The starting design is a 115-residue nanobody, modelled against an ATP synthase F1 delta/epsilon subunit N-terminal domain-containing protein from Candidatus Purcelliella pentastirinorum.

Target sequence: MLNLNIFGFENNFSFNNILKIYVMSFYGELCIYPNHSPLLVYVKSGIVLYDNKKQFFISKSLLEIKKNIVTVFTDIIKYDFNINIFSIKFFCK

Starting nanobody: QVQLVESGGALVQPGGSLRLSCAASGFTPSTYMARWYRQAPGKEREWVAGMIVLLESTSYEDSVKGRFTISRDDARNTVYLQMNSLKPEDTAVYYCNVLASGQYWGQGTQVTVSS

Here is the predicted structure of the unmutated complex.
Amino acid sequence: MLNLNIFGFENNFSFNNILKIYVMSFYGELCIYPNHSPLLVYVKSGIVLYDNKKQFFISKSLLEIKKNIVTVFTDIIKYDFNINIFSIKFFCK
Amino acid sequence: QVQLVESGGALVQPGGSLRLSCAASGFTPSTYMARWYRQAPGKEREWVAGMIVLLESTSYEDSVKGRFTISRDDARNTVYLQMNSLKPEDTAVYYCNVLASGQYWGQGTQVTVSS
Repeated sequence: MLNLNIFGFENNFSFNNILKIYVMSFYGELCIYPNHSPLLVYVKSGIVLYDNKKQFFISKSLLEIKKNIVTVFTDIIKYDFNINIFSIKFFCK
Repeated sequence: QVQLVESGGALVQPGGSLRLSCAASGFTPSTYMARWYRQAPGKEREWVAGMIVLLESTSYEDSVKGRFTISRDDARNTVYLQMNSLKPEDTAVYYCNVLASGQYWGQGTQVTVSS
């Protein structure tokens, strides 16, 4: 299981028991599952999707994976978006 | 273990300057977010400034923009808050906050701006 931290300047959120996480990295779409190798990558402004239903918008960010902890450092976090995530859920099975 | 120690708080006249320091020990992450908060007597703690180290991204609360600057010195493992054009409204205890694999707080340092 993954732990997800989304750290913003004014707000931070932490979630446990996450099965998978989707972000748009600088190198393309990234699906993160448990036991992912260590990684440090830039993330484009866009959606963080976890557990296929729960989403945040983040600005340009830095993402770190270490020992099943996924940490996103971003300046802007927004939630409660009405966006079509069907294609994202299909891509990140 | 991570420890954060703030210093540099003082009594200063309006229009003066101070530099706060937040020295970290046991802190070795490749990236982190540093933040400064302040708490005036009888008020809730409020965010003042933030920095994401490897993105070189900084942000400030509106009332301090143009007057305060957050920065860091990797050689000293220290985060700074440069405070210029200080006002009586800036009087508060200032706290350093670091986010990495966990969240850490310093003990606070008192800044008093009074004529």

Numbering is sequential along each chain. Structures and outcomes are all computed, and none has been checked by experiment.

The binder's M33, R35, W47, I52 and S59 gather around F9 in a target loop. R35 also hydrogen bonds to the target's N12 and the backbone of G8 and F9. On the neighbouring strands, the binder's T31 rests against L62 and F73, S30 hydrogen bonds to E64, L54 and L55 cover the area around Y42 and L62, and L99 meets F7. The starting design is the initial running best.

Trial 1 combines R35T in CDR1 with S59T in CDR2, which, per the model, severely impairs recognition of the target. Both original residues touch the target's F9, and the variant cannot be placed reliably. Threonine is probably too short to reproduce arginine's hydrogen bonds, but either swap could be responsible.

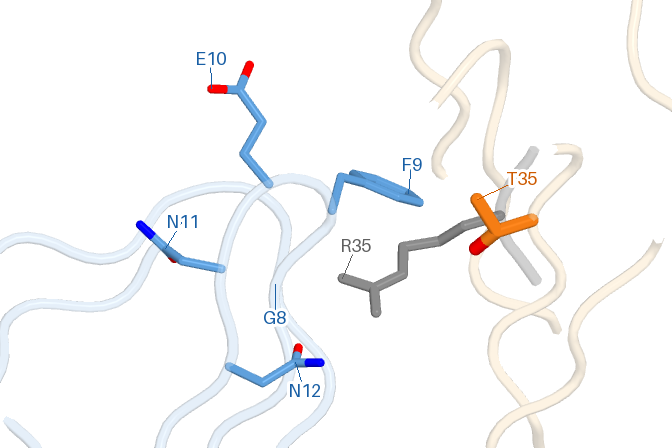
R35T near target residues G8 to N12, with the old side chain gray, the new one orange and the target's residues blue. Each close-up shows one of several predicted models, with close polar atoms joined by dashes; the description keeps to bonds found in a majority of the models.

In trial 2, the R35Y variant is predicted to bind far worse, again with an uncertain position on the target. A rigid ring may fit poorly beside the target's F9, and nothing is added to compensate for arginine's hydrogen bonds.

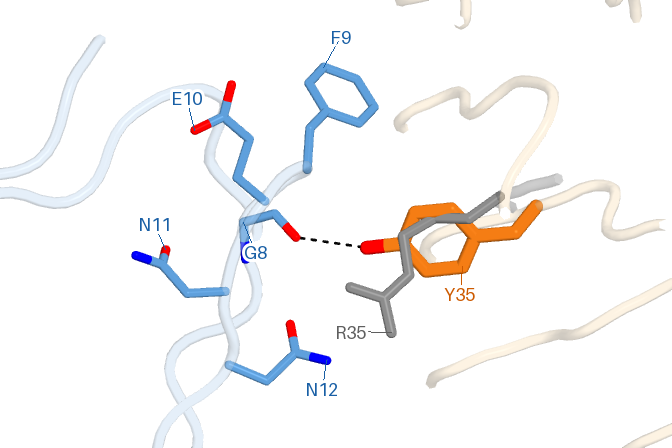
R35Y beside the target's G8, F9 and N12.

When T31S and M33L are modelled in trial 3, the complex is destabilized. Within CDR1, L33 keeps methionine's contacts with the target's F7, G8, F9 and F73, but S31, lacking threonine's methyl group, only grazes L62 and F73. The binder's R35 also loses its bond to the F9 backbone. Looser packing is a plausible cause, though neither swap is isolated.

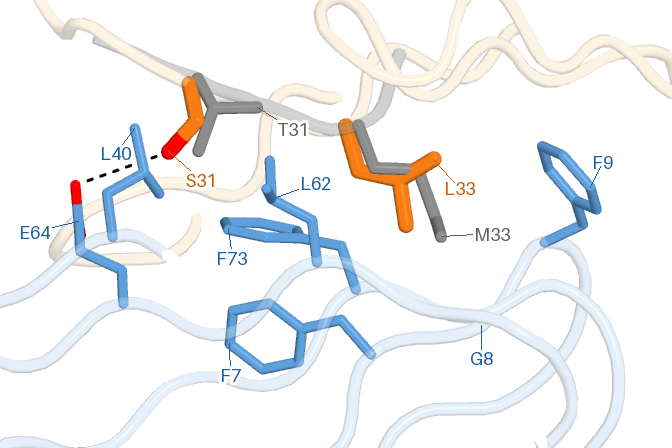
T31S and M33L with the target's F7, F9, L62 and F73.

Given A100G in trial 4, the binder is expected to bind about as well. This CDR3 alanine only brushes the target's F7, T71 and F73, so its methyl group seems dispensable. The bond from the binder's S30 to E64 also disappears without evident cost. The swap is not kept.

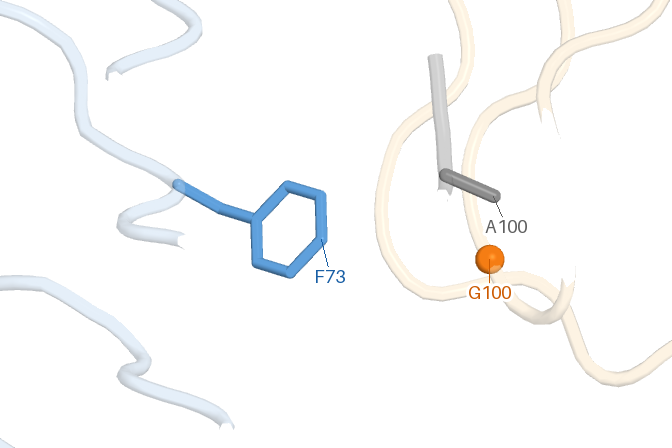
A100G near the target's F73.

Trial 5 pairs M33W with M51S, and predicted affinity is badly compromised. No dependable complex emerges. Tryptophan may be too large for methionine's place among the target's F7, F9 and F73. M51, in CDR2, hardly reaches F9, but its replacement could disturb the binder's own loop.

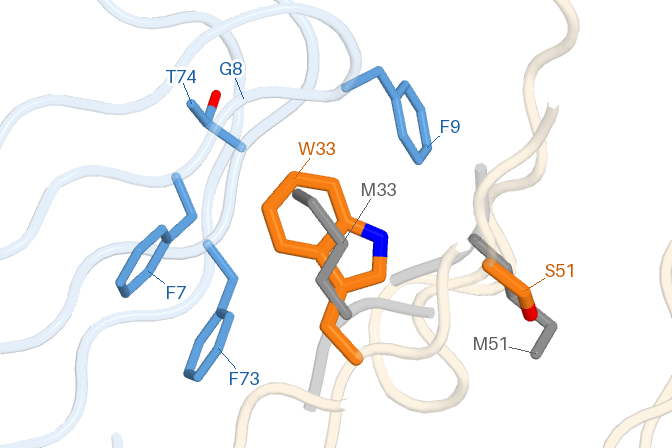
M33W and M51S with the target's F7, F9 and F73.

In trial 6, T31M with G50W is expected to impair recognition greatly, and the model settles on no arrangement. G50 in CDR2 lies at the edge of the target's F9, where tryptophan could crowd the contact. The longer residue at 31, originally against L62 and F73, may also contribute.

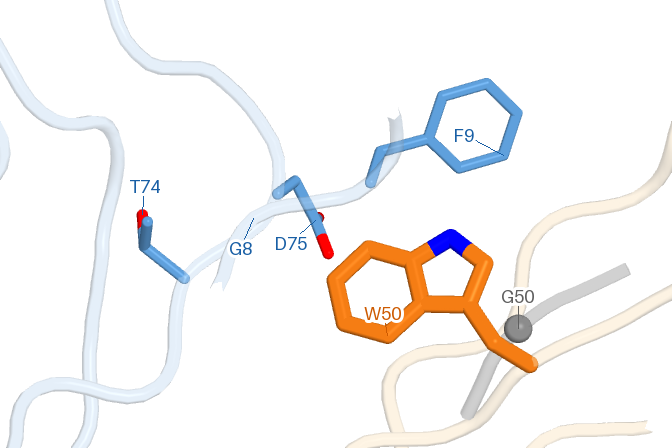
G50W beside the target's G8, F9, T74 and D75.

The trial 7 variant, I52L with S101L, is predicted to bind worse, and its placement is doubtful. I52 in CDR2 fits against the target's F9, F73 and T74, whereas S101 in CDR3 scarcely meets N5. The shifted branch point of leucine may spoil the fit at 52, although the effects cannot be separated.

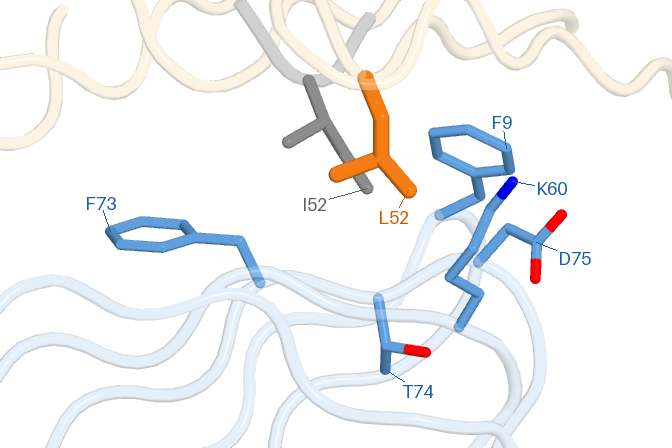
I52L among the target's F9, F73 and T74.

Modelling L54Y with S59F in trial 8 strongly destabilizes the complex, leaving no trustworthy contacts. In CDR2, L54 originally touches the target's L62 and bonds to Y42 through its backbone, while S59 adjoins F9. Either site may struggle to accommodate an aromatic ring.

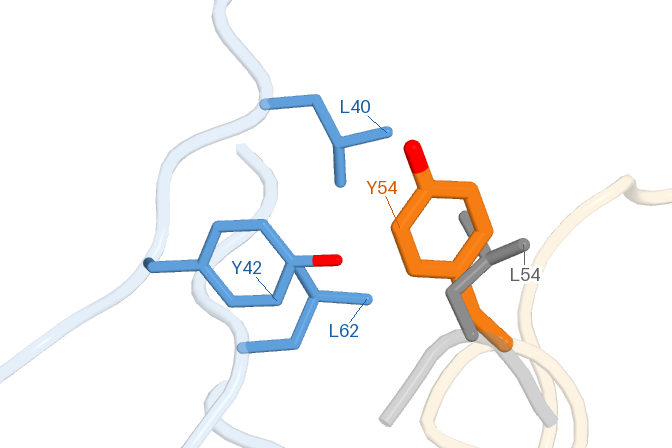
L54Y near the target's L40, Y42 and L62.

With A100V in trial 9, the binder is predicted to bind worse. Valine remains marginal, skimming the target's E64 and F73, while the binder loses contacts from S30 to E64, T31 to L62 and R35 to the F9 backbone. The added bulk perhaps nudges CDR1 out of place.

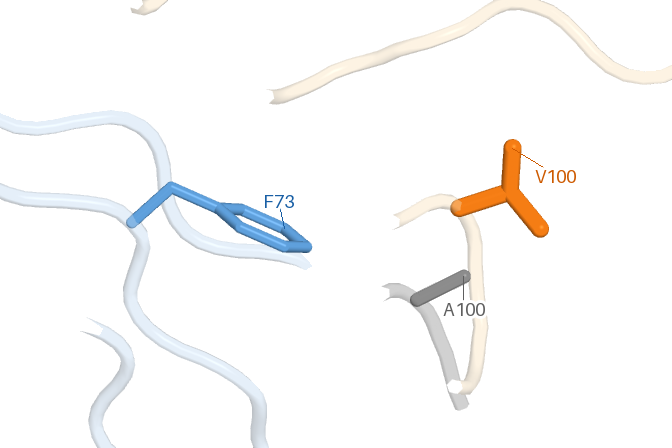
A100V near the target's F73.

Trial 10 introduces Y32R in CDR1, and predicted affinity improves. Tyrosine only grazes the target's F73, but arginine lies along L40 and F73 and forms a salt bridge with E64. Its long hydrocarbon stem and charged tip appear to suit a hydrophobic patch bordered by an acid. The binder's framework Y37 gains a hydrogen bond to the F9 backbone, while S30 and T31 lose their contacts. This becomes the running best.

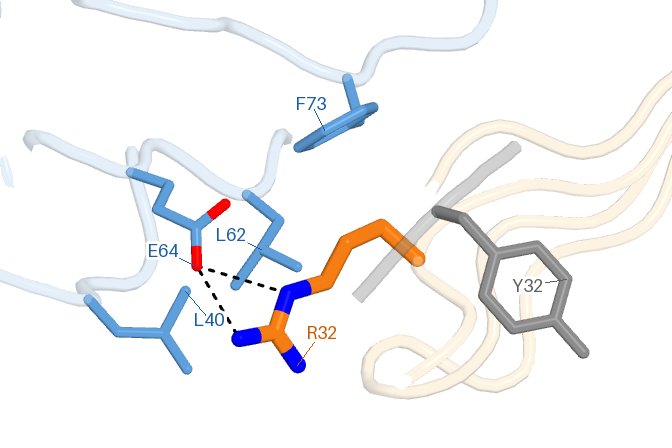
Y32R with the target's L40, L62, E64 and F73.

Trial 11 adds R35Q and L55F, which are predicted to weaken recognition sharply; the model cannot position this variant with confidence. Glutamine may not reach arginine's partners on the target, G8 and N12. Phenylalanine may fit less well than leucine against Y42, K60 and S61. Their shares of the loss are unknown.

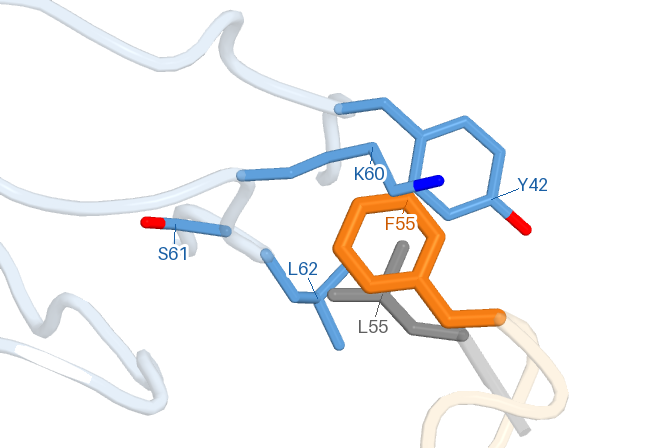
L55F beside the target's Y42, K60, S61 and L62.

In trial 12, the variant with L54S and S101G is predicted to bind about as well as the running best. S54 preserves the backbone hydrogen bond to the target's Y42 and leans on that residue instead of L62. Position 101 makes no lasting contact either way. Neither swap is carried forward.

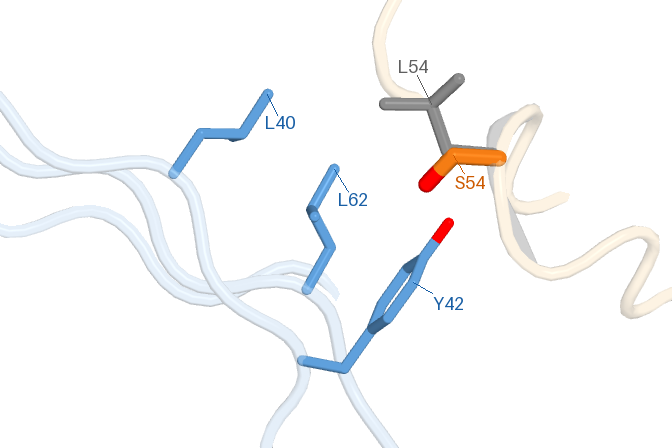
L54S with the target's L40, Y42 and L62.

When S57Y and L99A are modelled in trial 13, the complex is stabilized. In CDR2, S57 hardly meets the target's F9, whereas tyrosine lies against F9 and D75 and hydrogen bonds to D75. In CDR3, A99 still touches F7 and F73, and the binder's Q103 now reaches F7. The tyrosine's ring and hydroxyl offer a plausible explanation, but neither swap is tested alone. Both enter the running best.

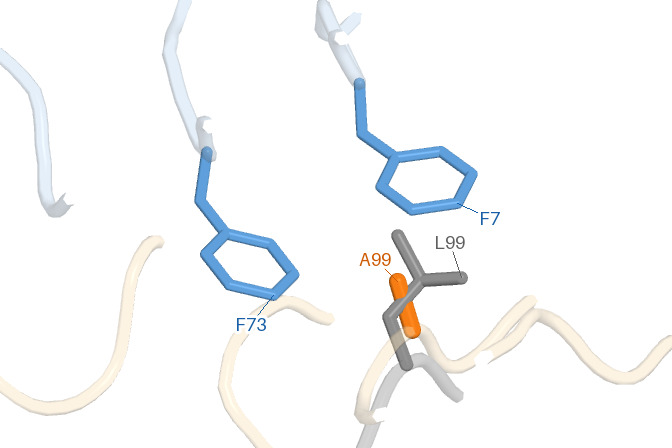
L99A near the target's F7 and F73.

Given L54S alone in trial 14, the binder is expected to bind no differently. Serine again trades contact with the target's L62 for Y42 and retains the backbone bond, suggesting that the leucine side chain matters little. The running best keeps L54.

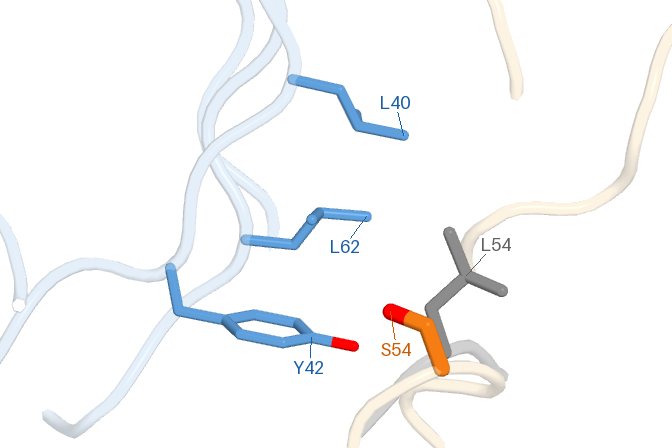
L54S beside the target's L40, Y42 and L62.

Trial 15 combines L54F with G102N, and predicted affinity is compromised. F54 keeps both of leucine's interactions, with the target's Y42 and L62, while N102 in CDR3 loses only glycine's faint contact with F7. These contacts do not explain the decline.

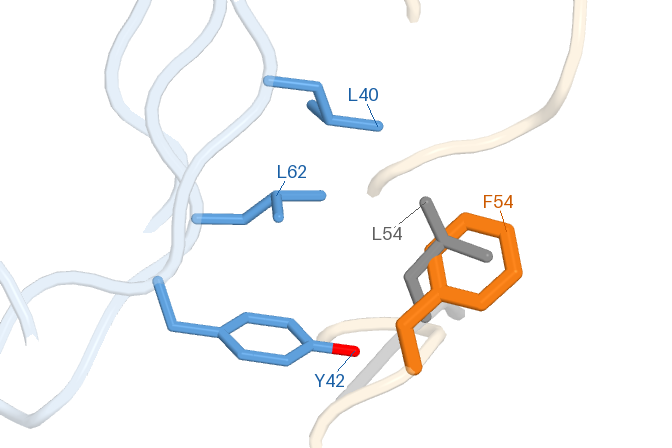
L54F with the target's L40, Y42 and L62.

In trial 16, the model indicates that S59Y severely impairs recognition. In the running best, S59 touches the target's F9 and hydrogen bonds to D75. Tyrosine keeps only the F9 contact, so a bulky ring seems a poor exchange for a polar link to this acid.

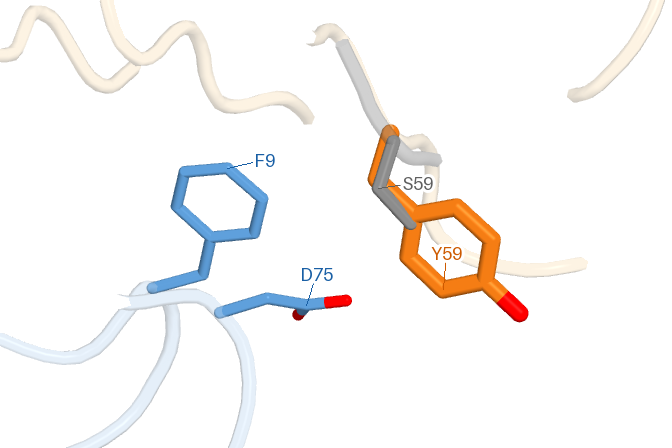
S59Y near the target's F9 and D75.

The trial 17 variant, R35L with S59R, is predicted to bind better. R59 lies against the target's F9 and D75 and forms salt bridges with E10 and D75. L35 stays against F9 but gives up the hydrogen bonds to G8 and N12, and the binder's I52 and A99 release F73 and F7, respectively. Arginine at 35 is therefore replaceable in this setting, perhaps because the new charge pairs compensate. Both swaps join the running best.

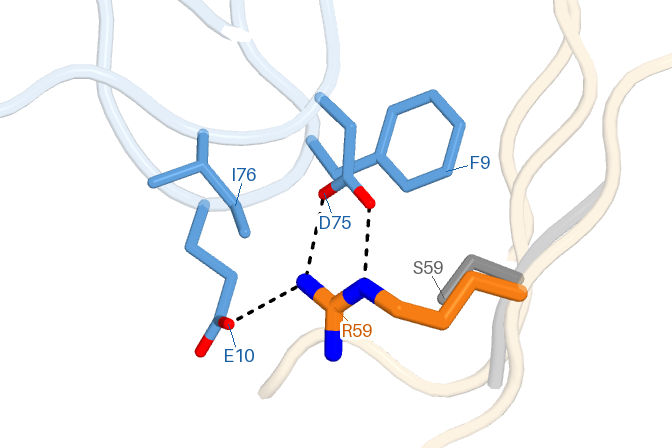
S59R with the target's F9, E10, D75 and I76.

Modelling the reversal R59S in trial 18, with L35 retained, greatly destabilizes the complex. Serine touches only the target's F9, the salt bridges vanish, and the binder's R32 and Q103 lose their contacts with L62 and N12, respectively. This isolates R59 as important alongside L35, without showing that leucine itself helps. The reversal is discarded.

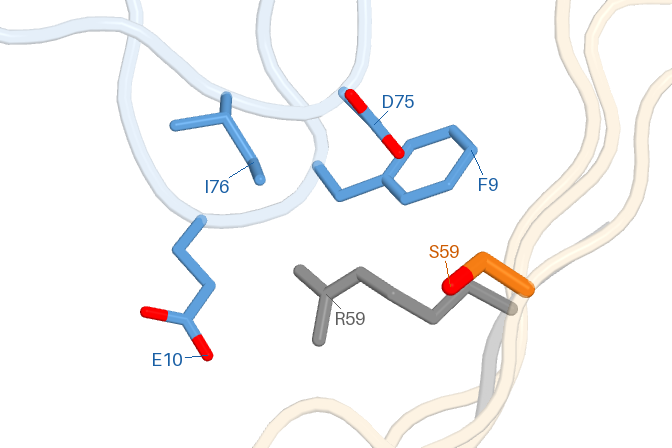
R59S beside the target's F9, E10, D75 and I76.

The best design overall comes from trial 17 and carries Y32R, R35L, S57Y, S59R and L99A. It is predicted to bind far better than the start, with a confidently modelled interface.

Final nanobody: QVQLVESGGALVQPGGSLRLSCAASGFTPSTRMALWYRQAPGKEREWVAGMIVLLEYTRYEDSVKGRFTISRDDARNTVYLQMNSLKPEDTAVYYCNVAASGQYWGQGTQVTVSS

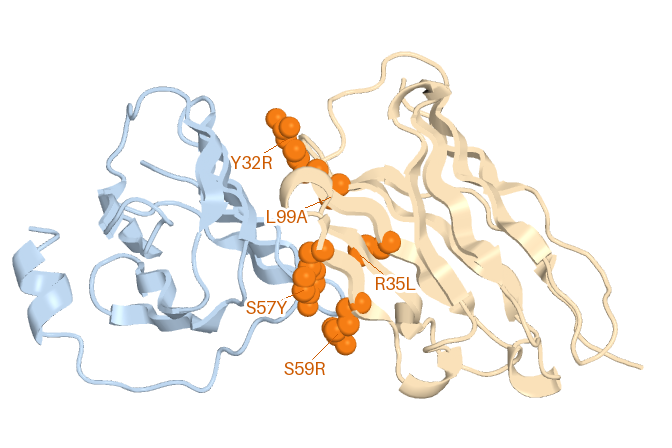
The whole final complex, with the target pale blue, the binder pale orange and side chains that differ from the start as orange spheres.

The predictions favor a binder that surrounds the target's exposed aromatic residues and pairs with the acids at their edges. The binder's M33, L35, W47, I52 and Y57 enclose F9, while Y37 bonds to its backbone and Y57 to D75. M33 also reaches the target's F7 and F73, with small A99 against F73 and Q103 against F7 and N12. The clearest preferences are for long, positively charged side chains: arginine at 32 for the target's E64, and arginine at 59 for E10 and D75. Near the target's Y42, the binder's L55 supplies hydrophobic contact, and position 54 bonds through its backbone with either leucine or serine.

The predictions disfavor tyrosine at binder positions 35 and 59 and valine at 100, and support replacing R35 only with leucine accompanied by R59. Aromatic swaps at 33, 50, 54 and 55 also fare poorly, though each is seen only in combination.